# Nanobody edits against a dihydroneopterin aldolase

The target was dihydroneopterin aldolase from Methanoculleus.

Target sequence: MITDREKAAFEAGIKLGALYHQFVGTPISRETADSVETAIEQAVSLQPCVTDVRVRLNREMMVSNRFGYSELAGRMLDAEVTTRVGTAVCRARLHLQDDYPMMEIVETHETARDTDHR

Starting nanobody (VHH), numbered sequentially along the chain: EVQLVESGGGLVQPGGSLRLSCAASDYIFRLFSMGWYRQAPGKGREFVAAIRSGGKTYYADSVKGRFTISRDNSKNTVYLQMNSLRAEDTAVYYCAAGGLNLERAAYWGQGTQVTVSS

Predicted starting complex, target first:
Amino acid sequence: MITDREKAAFEAGIKLGALYHQFVGTPISRETADSVETAIEQAVSLQPCVTDVRVRLNREMMVSNRFGYSELAGRMLDAEVTTRVGTAVCRARLHLQDDYPMMEIVETHETARDTDHR
Amino acid sequence: EVQLVESGGGLVQPGGSLRLSCAASDYIFRLFSMGWYRQAPGKGREFVAAIRSGGKTYYADSVKGRFTISRDNSKNTVYLQMNSLRAEDTAVYYCAAGGLNLERAAYWGQGTQVTVSS
Repeated sequence: MITDREKAAFEAGIKLGALYHQFVGTPISRETADSVETAIEQAVSLQPCVTDVRVRLNREMMVSNRFGYSELAGRMLDAEVTTRVGTAVCRARLHLQDDYPMMEIVETHETARDTDHR
Repeated sequence: EVQLVESGGGLVQPGGSLRLSCAASDYIFRLFSMGWYRQAPGKGREFVAAIRSGGKTYYADSVKGRFTISRDNSKNTVYLQMNSLRAEDTAVYYCAAGGLNLERAAYWGQGTQVTVSS
């Protein structure tokens, strides 16, 4: 039997996996990074099950090419996504750990049902 | 039972100030984006302000510079400071959790009336 907790975790994983790839190649700079982070957060927030999102681009990895800008790479991302399915909530994180883009569940919770009377 | 309860509404003159509070019944709301929406009689519900779990804020153009959203996760409470109030701010104000748009919010409060009148 597939539970809401499993579904919430699956949704969080899908969102992080998609996020890691969707914006690769986007021209960025330290000056525009805040705007790009906001745009990514807002795009992810439109997706089903998403109840919160945070995206941070590692400015230290932004090395200018010959044209004076950097290209977004998935390894630059430090992101957290919170998902909800029914009463189940999952928060998962994407971040670079020991040179590996780790995607992991950080926290899970079960909320009380809206109509739980007995 | 998971609940959001608004307070702080009332009658105020144009140019006045009010502070709305939204108390959440479960600490899980510290993981959610939270927001305020309003509905004037005969109109649809409209976005006012939102705050992500990490504190990043968003405002409707009509309230920027006058309204400030904040949160205190230790008290499970979200606030809306409303300054320089105008007649067009008259509405029922609703607290919402779990999304940055009306279609996505998982939980809603019952609302608190704000009336701006001479």

All structures and outcomes below were computed, and none was confirmed by experiment.

## 1. Leu31Lys and Phe32Lys

The CDR1 mutant Leu31Lys/Phe32Lys was predicted to bind far worse than the starting design, the initial template. Leu31 had rested against target Arg91 and Glu107, and Phe32 against target Thr51 and Val89. The mutant could not be placed reliably. Charged side chains probably suited this strand surface poorly, although neither edit could be blamed individually.

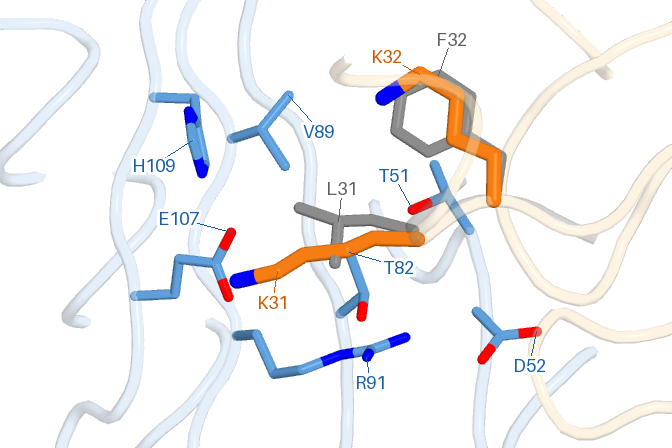
Leu31Lys and Phe32Lys laid onto the earlier pose near target Thr51, Val89, Arg91 and Glu107, with old side chains gray, new ones orange and target residues blue. These views use one predicted model apiece and draw its polar contacts as dashes; the description keeps to bonds found in a majority of the models.

## 2. Leu102Arg

The calculation favored Leu102Arg in CDR3, and this mutant became the template. Neither side chain made a persistent contact with the target, so the contacts did not explain the gain.

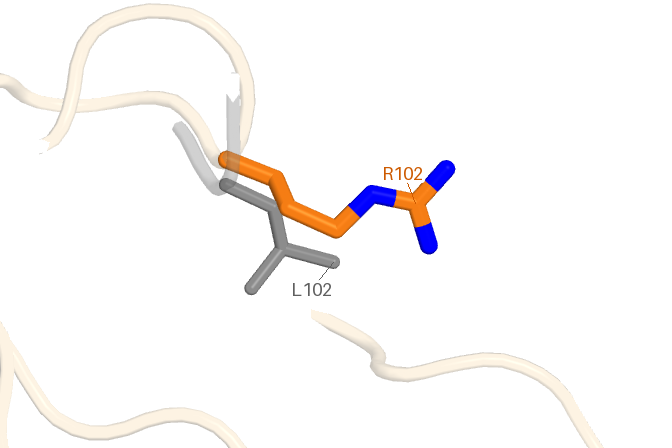
Leu102Arg, with no target residue close enough to be drawn.

## 3. Tyr27Asn

Tyr27Asn in CDR1 was predicted to bind worse than the template. The tyrosine had packed against and hydrogen-bonded to target His109, whereas asparagine only grazed target Glu110 and Thr111. The pose shifted, and binder Ile28 lost its packing on target Val89 and His109. The ring may have helped seat the loop.

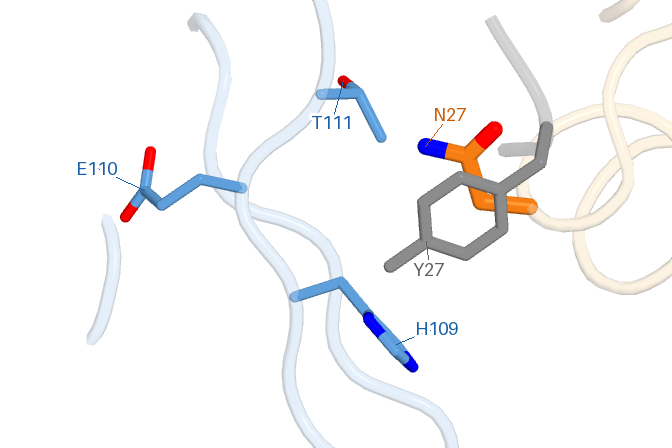
Tyr27Asn beside target His109, Glu110 and Thr111.

## 4. Ser53Asp

Ser53Asp in CDR2 was strongly disfavored by the calculation. The serine had formed hydrogen bonds with target Asp52 and Arg91, but the aspartate kept no stable contact. Repulsion from the carboxylate of target Asp52, together with the loss of a hydroxyl donor, was a likely cause.

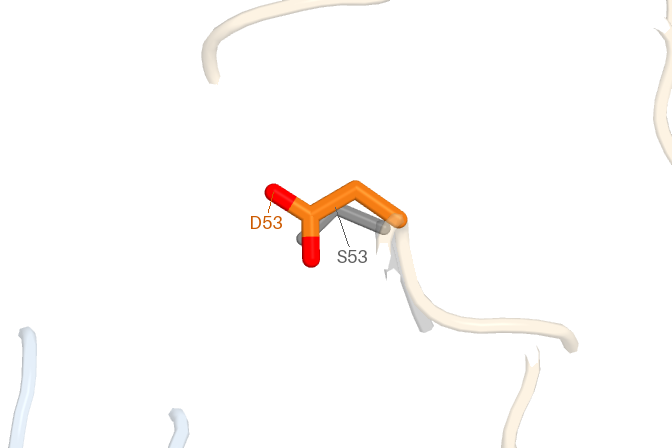
Ser53Asp, with the old binder laid onto the new pose and no target residue close enough to be drawn.

## 5. Lys56Arg

The CDR2 mutant Lys56Arg was predicted to bind better and replaced the template. Lysine had made a hydrogen bond to target Thr38 and a salt bridge to target Glu41. Arginine retained these, added salt bridges to target Asp34 and Glu37, packed along their helix and hydrogen-bonded to the backbone of target Val55.

Its broad guanidinium group apparently engaged this acidic patch more fully, despite lying near the target's own Arg56. CDR1 contacts also rearranged, with binder Ile28 losing its packing on target Val89 and His109.

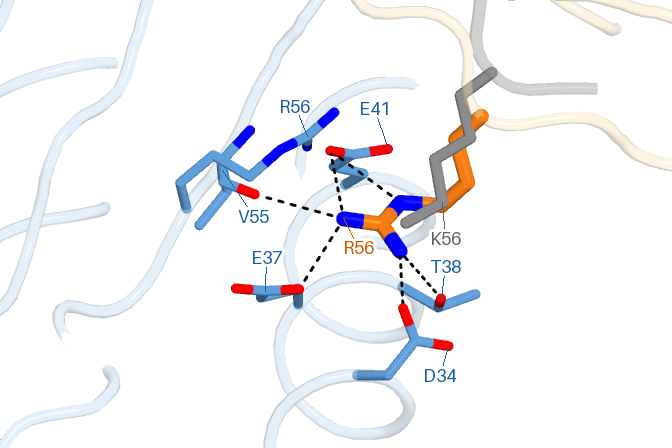
Lys56Arg among target Asp34, Glu37, Thr38, Glu41, Val55 and Arg56.

## 6. Leu31Arg and Phe32Tyr

Leu31Arg combined with Phe32Tyr was predicted to bind much worse. In the template, these CDR1 positions together covered target Thr51, Thr82, Arg84, Val89 and Arg91, but the mutant yielded no dependable binding pose. Arginine may have been repelled by target Arg91, or the tyrosine hydroxyl may have fitted poorly. The paired edits left this unresolved.

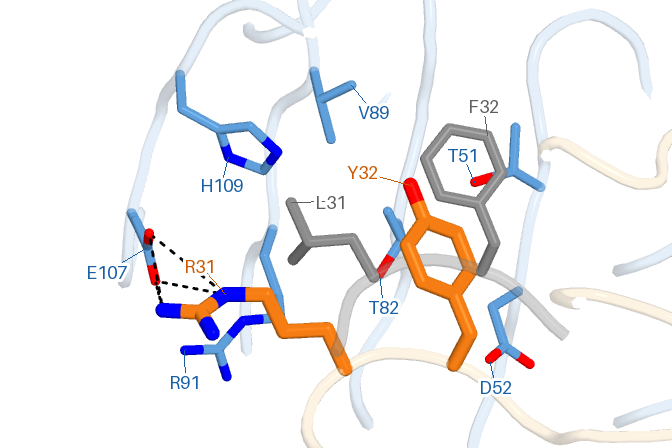
Leu31Arg and Phe32Tyr near target Thr51, Thr82, Val89 and Arg91.

## 7. Leu100Phe

Leu100Phe in CDR3 left predicted binding about the same, and the template was kept. Leucine had only brushed target Gln42 and Ser45, and the larger ring found no lasting contact. Little seemed to be lost or gained.

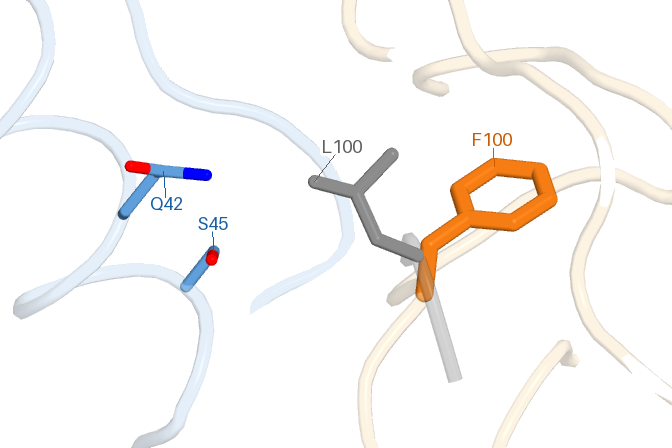
Leu100Phe near target Gln42 and Ser45.

## 8. Tyr58Arg

The calculation neither favored nor disfavored Tyr58Arg in CDR2. Tyrosine had lain against target Thr38 and Gln42 and hydrogen-bonded to target Glu41, while arginine merely skimmed Gln42. The added positive charge formed no salt bridge, even beside an acidic helix.

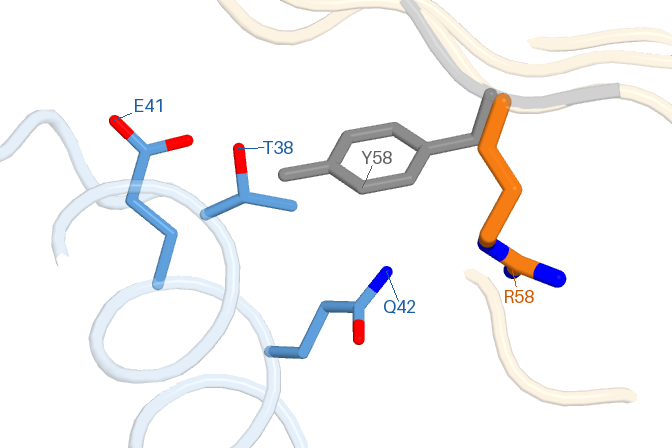
Tyr58Arg beside target Thr38, Glu41 and Gln42.

## 9. Tyr58His

Tyr58His was predicted to bind about as well as the template. The smaller ring still packed against target Gln42 but gave up the contacts with target Thr38 and Glu41, suggesting that these contributed little.

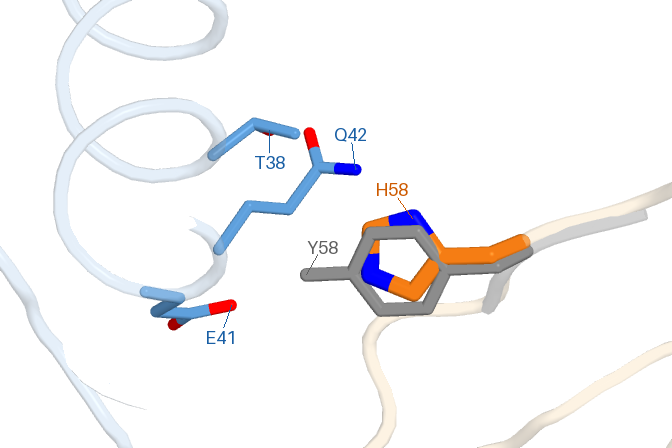
Tyr58His beside target Thr38, Glu41 and Gln42.

## 10. Leu31Ile

Predicted binding was essentially unchanged by Leu31Ile in CDR1. Isoleucine preserved the packing on target Thr82 and Arg91 but not Val89, and the residue's backbone hydrogen bond moved from target Thr51 to Thr82. A nonpolar side chain of the same size was apparently accommodated, with some rearrangement of neighboring contacts.

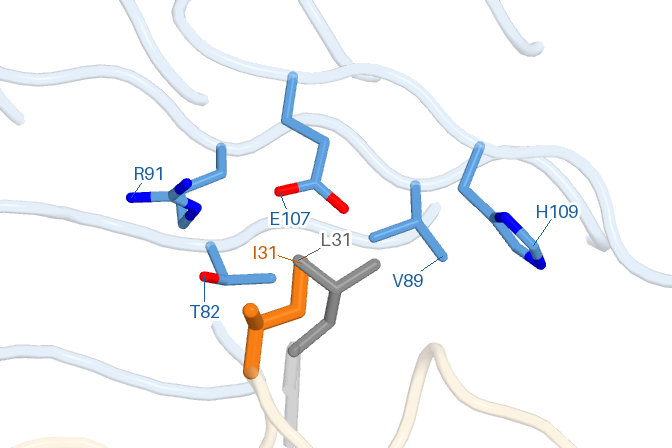
Leu31Ile near target Thr82, Val89 and Arg91.

## 11. Tyr27Phe

The Tyr27Phe mutant was about level with the template in the calculation. Phenylalanine lay against target His109 and Thr111 just as tyrosine had. Together with the asparagine result, this suggested that the ring mattered and the hydroxyl was dispensable.

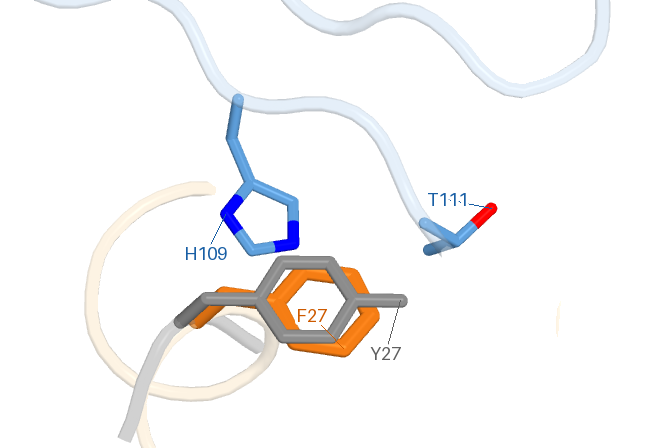
Tyr27Phe against target His109 and Thr111.

## 12. Tyr58Ile

Tyr58Ile made no appreciable difference to predicted binding. Isoleucine made only marginal contact with target Gln42 and lost the tyrosine's contacts with target Thr38 and Glu41. With arginine, histidine and isoleucine all tolerated, binder position 58 appeared to carry little of the interface.

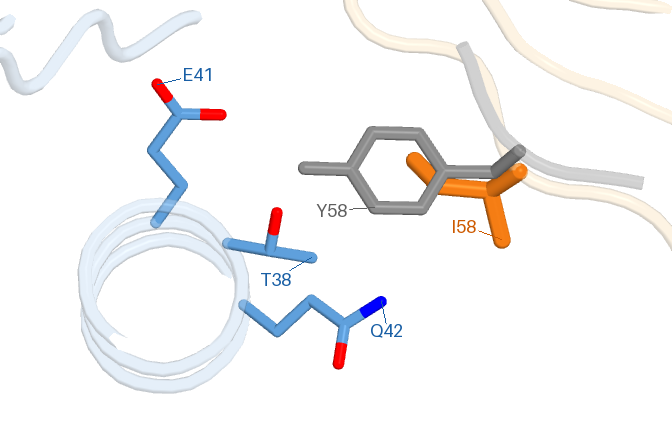
Tyr58Ile beside target Thr38, Glu41 and Gln42.

## 13. Leu100Ile

Leu100Ile in CDR3 was neutral in the calculation, and the template stayed as it was. Like leucine, isoleucine sat at the edge of contact with target Gln42 and Ser45, so the altered branching changed little.

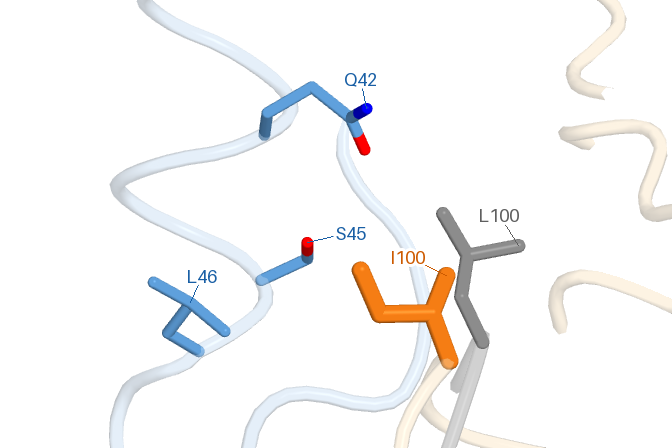
Leu100Ile near target Gln42, Ser45 and Leu46.

## 14. Arg52Ser

The CDR2 mutant Arg52Ser was predicted to bind much like the template. Arginine had formed a salt bridge with target Glu41, hydrogen-bonded to target Ser45 and packed on target Val53. Serine only grazed target Asp52 and Val53. The arginine's contacts thus seemed to offer little net benefit, perhaps because confining a long, charged side chain carried a cost.

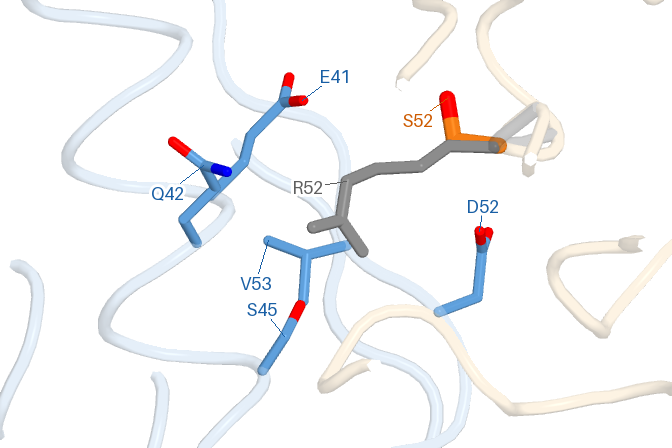
Arg52Ser near target Glu41, Ser45, Asp52 and Val53.

## 15. Arg52Asn and Leu100Ile

Arg52Asn in CDR2 together with Leu100Ile in CDR3 was favored by the calculation, and both edits entered the template. In place of the arginine's contacts, Asn52 hydrogen-bonded to target Glu41 and to the backbone of target Val53. Ile100 now packed against target Ser45, while binder Arg102 and Tyr107 gained packing on target Leu46 and Arg84, respectively.

The compact amide may have linked the target's helix and strand while letting CDR3 settle closer. Because Leu100Ile alone had been neutral, the gain appeared to require Asn52, but whether Asn52 would have sufficed was not tested.

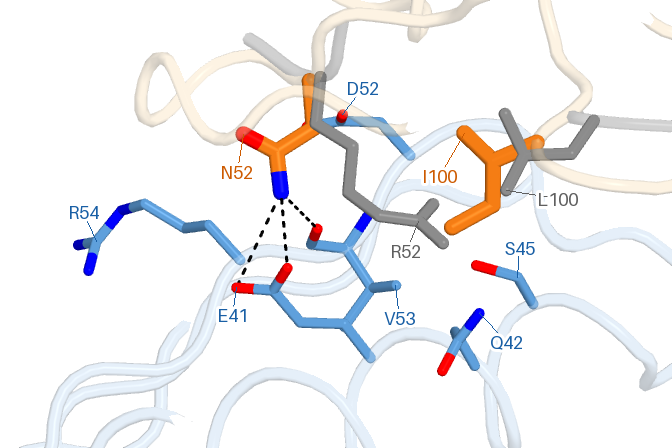
Arg52Asn and Leu100Ile near target Glu41, Gln42, Ser45 and Val53.

## 16. Arg56Pro

Arg56Pro in CDR2 was predicted to bind far worse. The salt bridges to target Asp34, Glu37 and Glu41 disappeared, as did the hydrogen bonds to target Thr38 and Val55, leaving only a faint contact with Glu41. Proline offered no charge or hydrogen-bond donor to the acidic patch and may also have strained the loop.

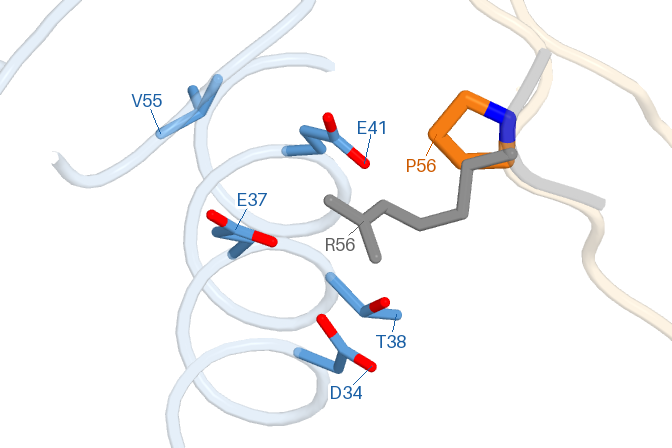
Arg56Pro near target Asp34, Glu37, Thr38, Glu41 and Val55.

## 17. Asn52Lys

The calculation disfavored Asn52Lys in CDR2, so asparagine was retained. Lysine packed against target Glu41 without forming a salt bridge and hydrogen-bonded to target Ser45. The asparagine's hydrogen bonds to target Glu41 and Val53 were lost, along with the packing of binder Tyr107 on target Arg84. Like arginine, a long basic side chain seemed to fit here less well than the short amide.

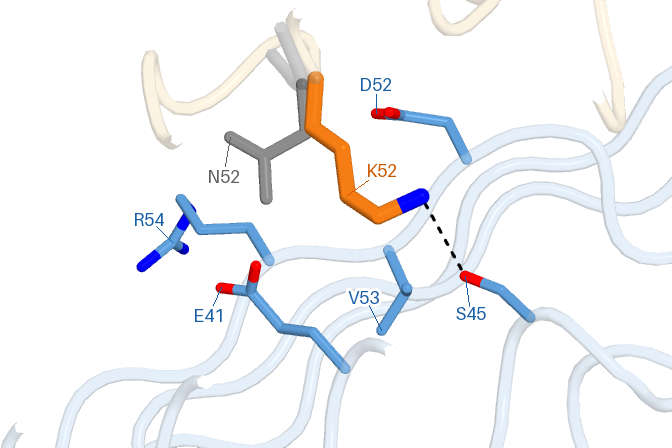
Asn52Lys near target Glu41, Ser45 and Val53.

## Final design and target preferences

The best design overall was mutant 15, which carried Arg52Asn, Lys56Arg, Leu100Ile and Leu102Arg. It was predicted to bind far better than the starting nanobody, and its interface was modelled with confidence.

Final sequence: EVQLVESGGGLVQPGGSLRLSCAASDYIFRLFSMGWYRQAPGKGREFVAAINSGGRTYYADSVKGRFTISRDNSKNTVYLQMNSLRAEDTAVYYCAAGGINRERAAYWGQGTQVTVSS

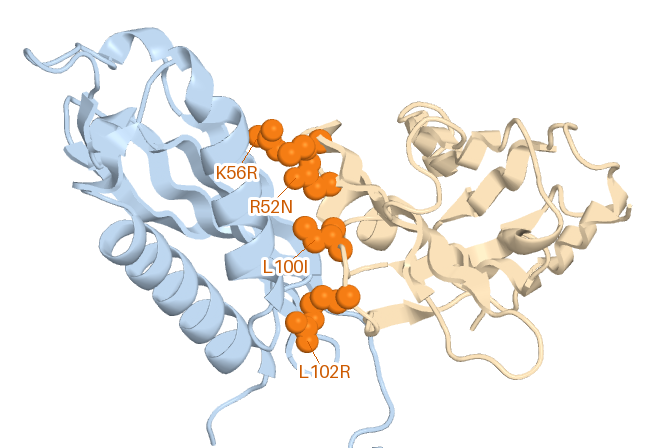
The final complex, with the target pale blue, the binder pale orange and side chains that differ from the start as orange spheres.

On the target's helix, the predictions favored arginine at binder position 56, facing Asp34, Glu37 and Glu41. At binder position 52 they favored asparagine, in the presence of Ile100, linking target Glu41 to the backbone of target Val53. They also favored arginine at binder position 102, for reasons that remained unclear. Binder position 58 tolerated varied side chains, and the nonpolar exchanges at position 100 were neutral on their own.

Along the target's strands, the predictions favored keeping binder Ser53 as a hydrogen-bond donor to target Asp52, and an aromatic ring at binder position 27 against target His109. They also supported leucine or isoleucine at binder position 31, with Phe32 beside it, covering the surface around target Val89 and Arg91.

The edits to avoid, according to the calculation, were aspartate at binder position 53, proline at 56, and the Lys/Lys or Arg/Tyr pairs at 31 and 32. Asparagine at 27 and lysine at 52 were also disfavored, though less severely.